Changing a nanobody against phosphohistidine phosphatase SixA

Target, SixA from Acidobacteriota: MLLYLAHHGAAVSPTEDPQRPLSSLGRTQVDRLSGEAAQRKVRPDVIWHSGKLRARQTAEAYWRACNPLAEFSAARWMQPGDPPRIADRLLGETRNILLAGHMPHLARLLRHLIGDDDDPASSASFPFNGLVVVEQLENGWEERWRLEAATTT

Starting nanobody: QVQLVESGGGLVQAGGSLRLACIASGRTRSIGAMAWFRQAPGKEREFVAAIDFYFGFTYYGESVKGRFTISRDNAKNTVYLQMNRLKPEDTAVYFCAAARYASNRVPLPSKYDFWGQGTQVTVSS

Folding the sequences together gives this model.
């Protein structure tokens, strides 16, 4: 199976809006990346998000661009500070899944799936506002490719 | 872990052609993309071309588009750069580079984990 790890797009500060929706920059980032993902045949059967507005809005963009027939819901164990327990829900899964979530949780989850002992520094490089694609193999998980958001100030 | 060796550089007349090769060895399964960069004396390193190993997409710098072609021989772990209609401005050291995974941030040198020693290409007028 393929697992798509999506970091939410840039969001407004909590001072500007306590619900922290995507900013105009974040919307542009997510619309571009979800379009690039669709061109690369990203087609999740299931989309899970943290329930936070910035993650749900990011998930919606991927859903619309990649597969609007996908199952779409919030999931537990996707908060920024959570341990990588959502990996337990992936046991026995055969469907392609997109997770829309947060740092540092996504970096911890990636590290947990591919293993700490291969290159501990590489998990610290999770592409901010980006997408990482991992594949479940017979003997574990392997990163295949990634999309990185353009940097703007 | 991964070693890259360039070959095929040399001296050529303007309007001529050269074909560079980059042979990868070691842990080649960890390679998701390969690229060519070049550096002329007193200039910054310039992106030339790249190939994505997962999708097979090819990318070119604007100064070489239409003249240069990047290709891959998967059976030999080798990437080629066919350079046609060479100009004196193409004179540089050409470096092969490899990245651990395919990415959409192709022209940035910082995205490449492994580098060859380079091969000199000199185009005489």
């Amino acid at each position: 199976m393929l697992l798509y790890l999506a970091h939410h797009g840039a969001a407004v500060s909590p001072t500007e809006d306590p619900q922290r929706p995507l900013s105009s920059l974040g919307r542009t980032q997510v619309d571009r990346l979800s379009g690039e993902a669709a061109q690369r045949k990203v087609r999740p059967d299931v989309i899970w998000h943290s329930g936070k507005l910035r993650a749900r809005q990011t998930a919606e963009a991927y859903w619309r661009a990649c597969n609007p027939l996908a199952e779409f819901s919030a999931a537990r164990w996707m908060q920024p500070g959570d341990p990588p327990r959502i990996a337990d829900r992936l046991l026995g899964e055969t469907r392609n899944i997109l997770l829309a979530g947060h740092m540092p949780h996504l970096a911890r989850l990636l590290r947990h799936l591919i293993g700490d002992d291969d290159d501990p520094a590489s998990s610290a490089s999770f592409p901010f506002n980006g997408l990482v694609v991992v594949e479940q193999l017979e003997n574990g998980w392997e990163e295949r490719w990634r999309l990185e958001a353009a940097t703007t100030t | 872990q991964v070693q890259l060796v360039e070959s095929g550089g040399g001296l050529v007349q303007a309007g001529g052609s050269l074909r560079l090769a980059c042979i990868a060895s070691g842990r080649t399964r960890s390679i998701g993309a390969m690229a060519w960069f070049r550096q002329a004396p007193g200039k910054e390193r310039e992106f030339v071309a790249a190939i994505d190993f997962y999708f097979g997409f090819t990318y070119y710098g604007e100064s070489v588009k239409g003249r240069f072609t990047i290709s891959r021989d998967n059976a030999k772990n080798t990437v080629y750069l066919q350079m046609n209609r060479l100009k004196p401005e193409d004179t540089a050291v050409y470096f092969c580079a490899a990245a651990r995974y395919a990415s959409n941030r192709v022209p940035l040198p910082s995205k490449y984990d492994f580098w060859g020693q380079g091969t000199q290409v000199t185009v005489s007028s």

The site centres on the target's Glu143 to Leu147 strand, flanked by a helix bearing Glu36 and Arg40 and by loops bearing Asp117 to Asp119 and Glu148. The binder meets it with CDR2 and CDR3. Numbering is sequential along each chain, not by an antibody scheme, and every change is in the binder. All structures and effects on binding are computed predictions, not measurements.

1. Q: Does the binder bind better with Phe55Gly, Ser103Thr, Asn104Ser and Arg105Glu? Its Phe55 rests on target Arg40 and Trp145. The other three all contact target Glu148, and Asn104 also hydrogen-bonds to target Glu36. A: No, it is predicted to bind far worse, and no reliable pose emerges. Losing a ring and placing an acid near Glu148 may both hurt.

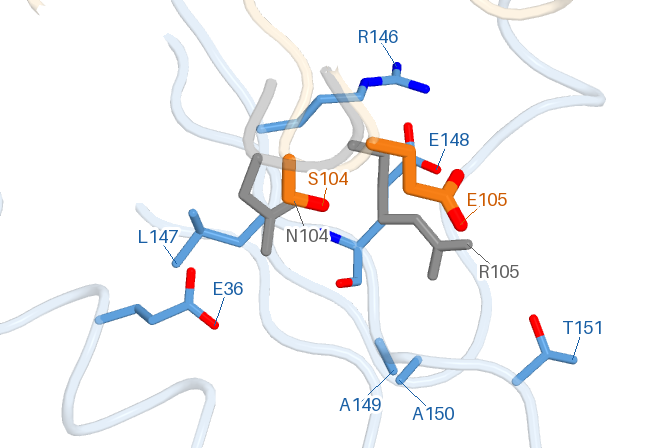
Asn104Ser and Arg105Glu overlaid on the earlier pose by target Glu36 and Glu148, with old side chains gray, new ones orange and target residues blue. These views use one predicted model apiece and draw its polar contacts as dashes; the text counts only contacts that most of the models share.

2. Q: Is the Arg29Ser, Ser30Arg, Tyr101Trp, Arg105Gly variant likely to gain or lose affinity? The first two positions, in CDR1, make no lasting contact. In CDR3, Tyr101 lies against target Glu143 and Arg146, and Arg105 contacts target Glu148 and Ala149. A: A gain is predicted, and this becomes the incumbent. In a shifted pose, Trp101 keeps the packing and hydrogen-bonds to Glu143 instead of Arg146, while Arg30 and Gly105 only graze the target. The broader ring may help, though no change is isolated.

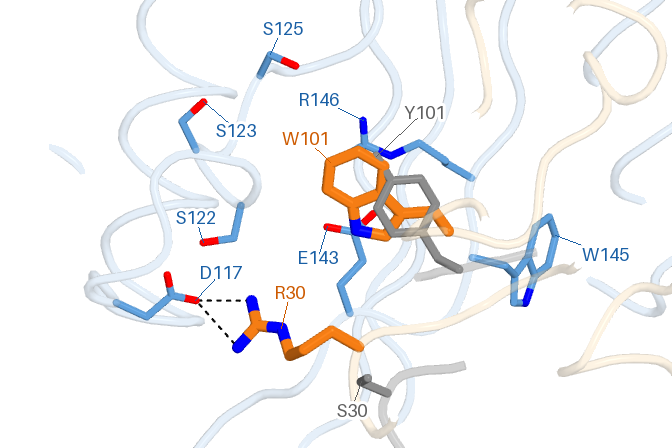
Tyr101Trp and Ser30Arg with target Ser122, Glu143 and Arg146.

3. Q: Would Ser103Gly and Asn104Arg make binding worse or better? Binder Ser103 now leans on target Arg146, while Asn104 hydrogen-bonds to target Glu36 and the Glu148 backbone. A: Far worse, as modelled, with no dependable placement. Arginine may be too long to replace the amide, and glycine may loosen CDR3.

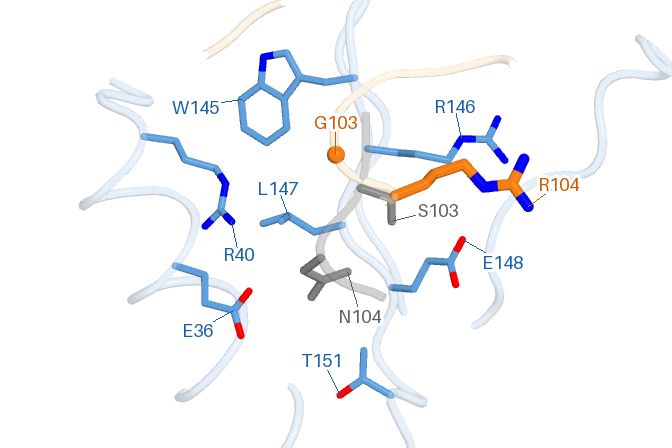
Asn104Arg and Ser103Gly overlaid on the earlier pose, with target Glu36, Arg146 and Glu148.

4. Q: Does binding improve with Phe55Trp, Arg100Gln and Lys111Asn? Binder Phe55 meets target Arg40 and Trp145, Arg100 meets target Ala121 and Ser122, and Lys111 forms a salt bridge with target Glu148. A: No, predicted binding is far worse, and the pose is uncertain. Removing two positive charges beside acidic loops is a plausible cause.

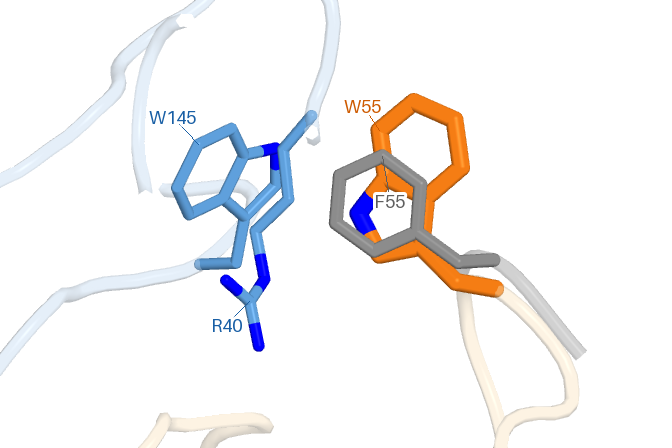
Phe55Trp with target Arg40 and Trp145.

5. Q: Should affinity rise or fall with Arg30Gly, Arg100Pro, Ala102Val and Leu108Thr? Binder Arg30 and Leu108 brush the target, Arg100 rests on target Ala121 and Ser122, and Ala102 shares a backbone hydrogen bond with target Arg146. A: It is expected to fall sharply. No pose is convincing, but proline and branched valine could distort the backbone pairing.

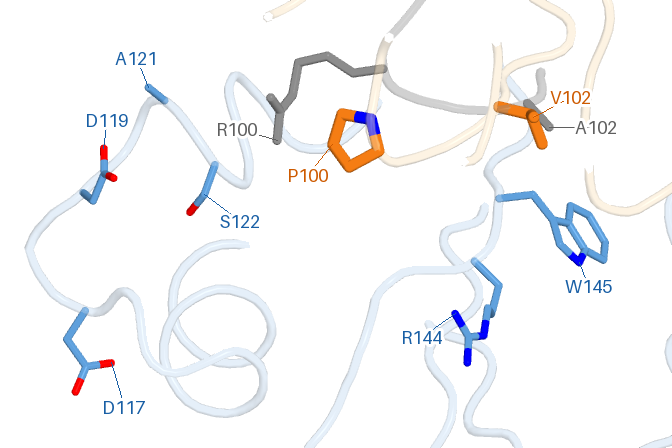
Ala102Val and Arg100Pro with target Ala121, Ser122 and Trp145.

6. Q: Would Trp101Phe, Gly105Asp and Lys111Tyr weaken or strengthen binding? Binder Trp101 covers target Glu143 and Arg146, Gly105 skims target Thr151, and Lys111 pairs with target Glu148. A: Weaken it greatly, by prediction. The pose moves, Phe101 packs without the hydrogen bond, Tyr111 loses steady contact, and Asp105 lies against Glu148. Giving that glutamate an acidic neighbour in place of a basic one is probably costly.

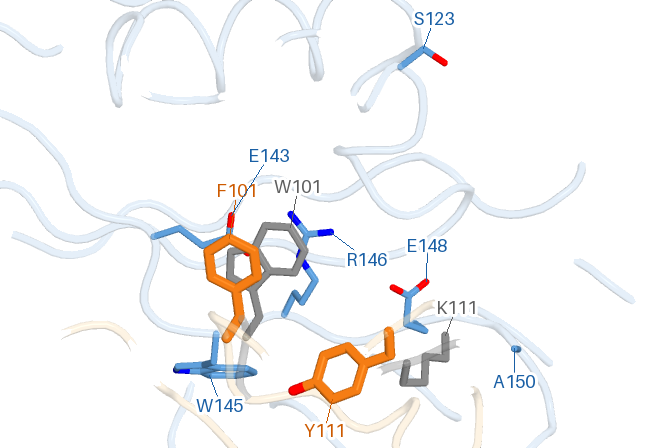
Trp101Phe and Lys111Tyr with target Glu143, Arg146 and Glu148.

7. Q: Does the binder do better with Tyr54Phe, Phe57Tyr, Arg100Pro and Lys111Phe? In CDR2, Tyr54 sits on target Arg144 and Trp145, and Phe57 on target Arg40. Binder Arg100 meets target Ala121 and Ser122, and Lys111 target Glu148. A: No, computed binding is far worse, with no clear pose. The proline and lost salt bridge may matter more than the conservative ring changes.

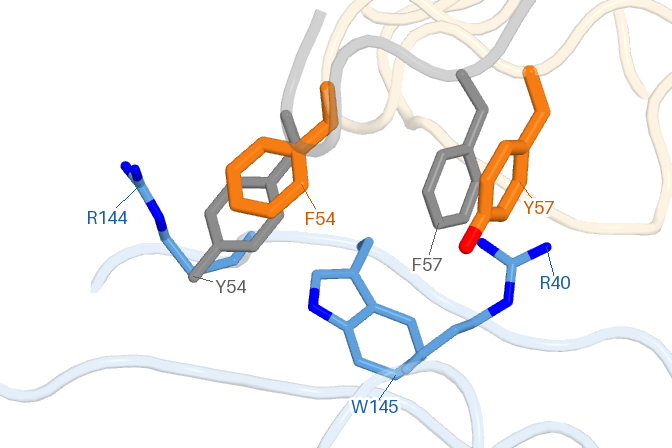
Tyr54Phe and Phe57Tyr with target Arg40, Arg144 and Trp145.

8. Q: Is affinity likely to be gained or lost with Arg30Pro and Tyr54Trp? Binder Arg30 grazes target Ser122, and Tyr54 lies on target Arg144 and Trp145. A: A large loss is predicted. Trp54 keeps both partners and Pro30 gives up only a faint touch, so the contacts do not explain it.

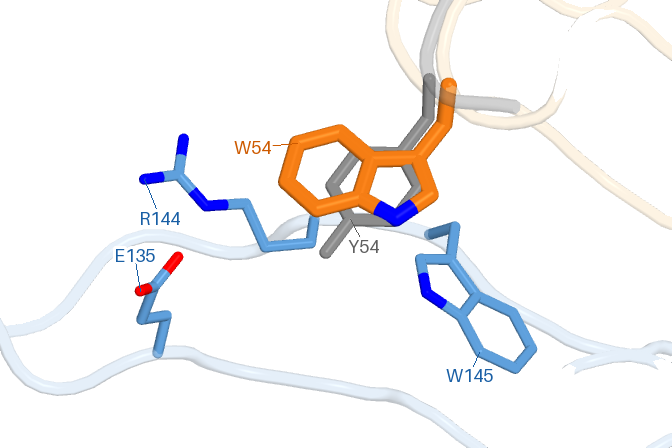
Tyr54Trp with target Glu135, Arg144 and Trp145.

9. Q: Would Tyr54Ile and Phe57Arg make binding worse or better? Binder Tyr54 contacts target Arg144 and Trp145, and Phe57 contacts target Arg40. A: Worse, as modelled. The pose shifts, Ile54 reaches only Arg144, and binder Asn104 stops packing against target Glu148. Arg57 sits near Arg40, so repulsion may add to the lost packing.

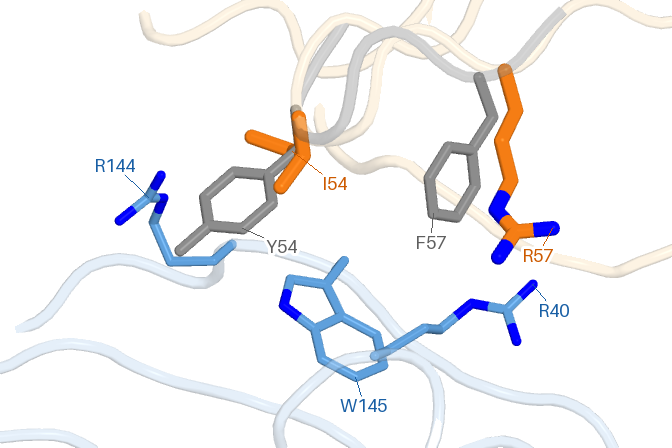
Tyr54Ile and Phe57Arg with target Arg40, Arg144 and Trp145.

10. Q: Is binding better with Phe57Lys, Ala102Val, Ser103Asp and Leu108His? Binder Phe57 rests on target Arg40, Ala102 and Ser103 engage target Arg146, and Leu108 brushes target Thr152. A: No, it is predicted to be far worse, and the placement is unreliable. Lysine may repel Arg40, while valine and aspartate may crowd the strand.

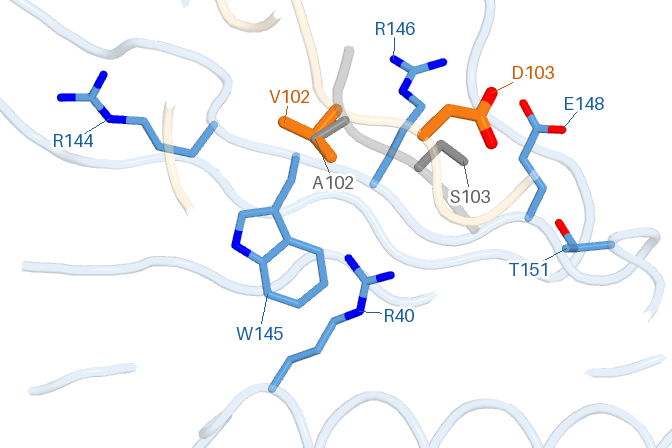
Ala102Val and Ser103Asp with target Trp145, Arg146 and Glu148.

11. Q: Should Arg100Ser, Trp101Glu and Asn104His raise or lower affinity? Binder Arg100 meets target Ala121 and Ser122, Trp101 target Glu143 and Arg146, and Asn104 target Glu36, Leu147 and Glu148. A: Computed affinity drops steeply, with no trustworthy pose. Replacing a broad ring with an acid beside Glu143 is one likely reason.

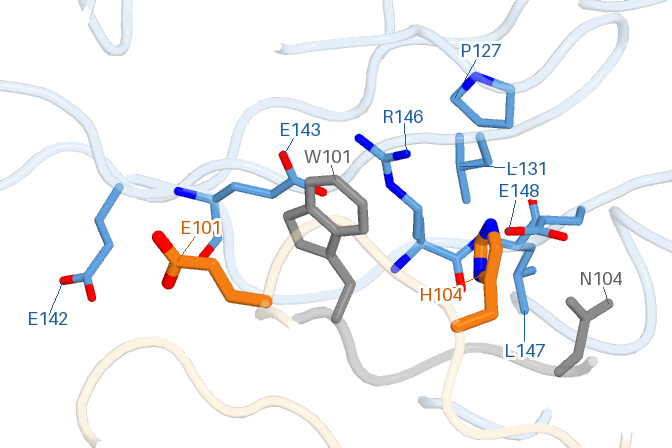
Asn104His and Trp101Glu overlaid on the earlier pose, with target Glu143, Arg146 and Glu148.

12. Q: Would Phe57Met and Pro107Ser make binding worse or better? Binder Phe57 leans on target Arg40, and Pro107, in CDR3, on target Thr153. A: Better, as modelled, and this becomes the incumbent. Met57 has no lasting contact and Ser107 only skims Thr153, so their contacts do not explain the gain. Removing proline might let CDR3 settle more comfortably.

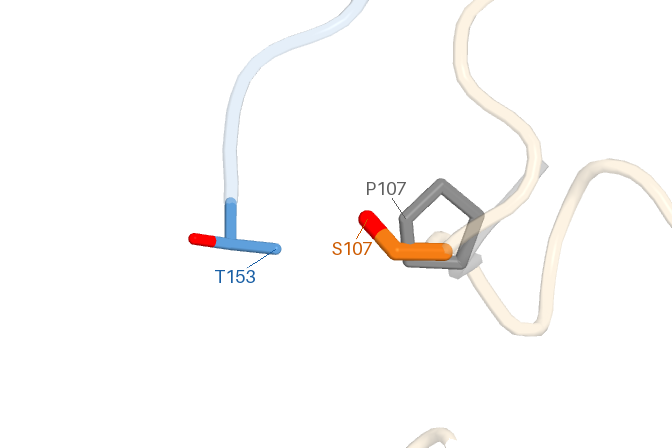
Pro107Ser with target Thr153.

13. Q: Does binding improve with Arg100Asp and Ser103Tyr? Binder Arg100 now lightly touches target Asp119 and Ser122, and Ser103 hydrogen-bonds to the backbone of target Arg146. A: No, predicted binding is far worse, and the pose is unresolved. The acidic loop may repel aspartate, and tyrosine may not fit against the strand.

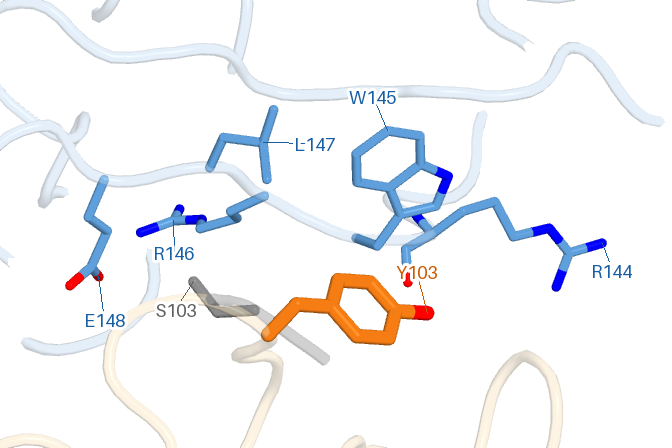
Ser103Tyr overlaid on the earlier pose, with target Arg144 to Glu148.

14. Q: Is the Tyr54Gly, Phe55Tyr, Tyr59His, Arg100Met variant likely to gain or lose affinity? Binder Tyr54 and Phe55 together cover target Arg40, Arg144 and Trp145, while Tyr59 and Arg100 make glancing contacts. A: It is expected to lose a great deal. Gly54 hardly reaches the strand and Tyr55 leaves Trp145. Binder Met57 and Ala102 gain packing, but the incumbent's CDR1 salt bridges, Arg27 to target Asp118 and Arg30 to target Asp117, disappear. Those losses probably outweigh the gains.

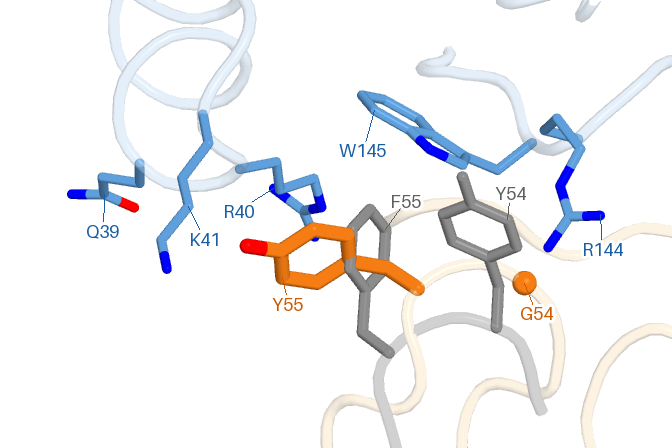
Phe55Tyr and Tyr54Gly with target Arg40, Arg144 and Trp145.

15. Q: Would Tyr54Val, Phe55Met, Tyr59Pro and Ser103Leu weaken or strengthen binding? Binder Tyr54 and Phe55 share target Trp145, Tyr59 grazes target Arg40, and Ser103 hydrogen-bonds to target Arg146. A: Weaken it greatly, by prediction, leaving no credible pose. Losing both rings at Trp145 and the serine hydroxyl could account for this.

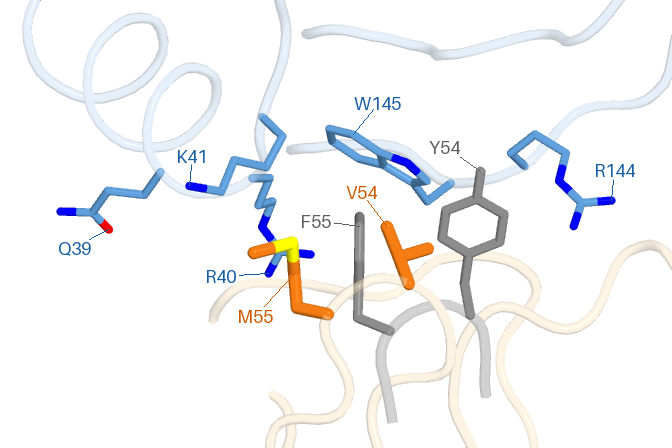
Phe55Met and Tyr54Val with target Arg40, Arg144 and Trp145.

16. Q: Does the binder bind better with Phe55His, Met57Ser and Asp113Thr? Its Phe55 rests on target Arg40 and Trp145, while Met57 and CDR3's Asp113 have no stable contact. A: Yes, predicted binding is better, and this becomes the incumbent. His55 keeps both partners, and Ser57 and Thr113 remain unengaged. A compact ring seems sufficient, and shedding an acid may suit this acidic site, but the effects cannot be separated.

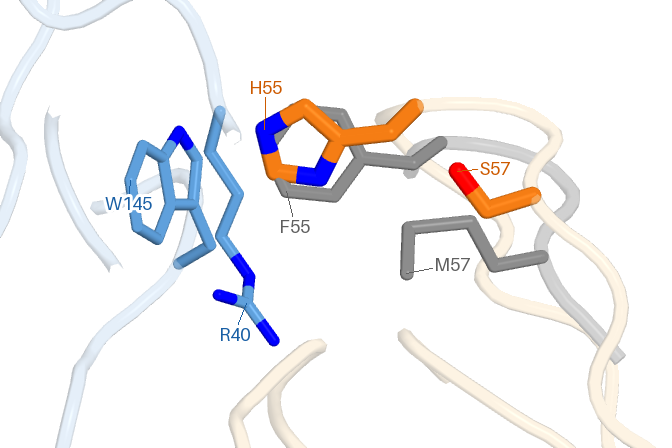
Phe55His and Met57Ser with target Arg40 and Trp145.

The best design carries the changes from trials 2, 12 and 16. It is predicted to bind far better than the start, with moderate confidence in its interface.

Final nanobody: QVQLVESGGGLVQAGGSLRLACIASGRTSRIGAMAWFRQAPGKEREFVAAIDFYHGSTYYGESVKGRFTISRDNAKNTVYLQMNRLKPEDTAVYFCAAARWASNGVSLPSKYTFWGQGTQVTVSS

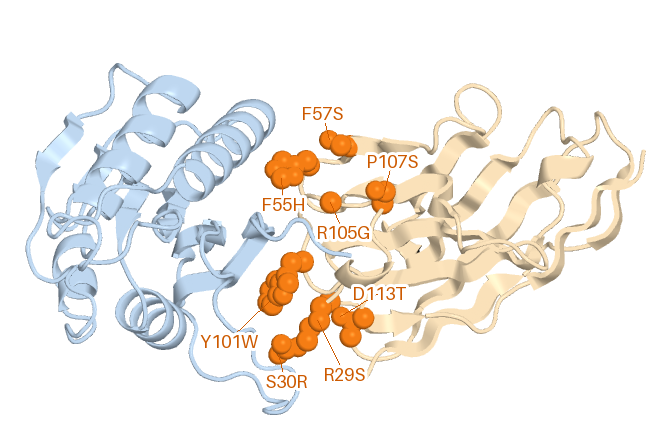
The final complex, target pale blue and binder pale orange, with side chains that differ from the start as orange spheres.

The predictions favor a CDR3 fitted closely to the target strand. That means a broad ring at binder position 101 over target Glu143 and Arg146, small residues at 102 and 103 hydrogen-bonding to the Arg146 backbone, and asparagine at 104 linking target Glu36 and Glu148. In CDR2, they favor tyrosine at 54 and histidine or phenylalanine at 55 against target Trp145, while 57 needs no ring. Positive side chains at binder positions 27, 30, 100 and 111 complement target Asp117, Asp118 and Glu148.

The predictions argue against acids facing those loops, bulk at binder positions 102 to 104, proline at 30 or 100, and removing the rings at 54, 55 or 101. Every trial combines changes, so each single-position preference remains an inference.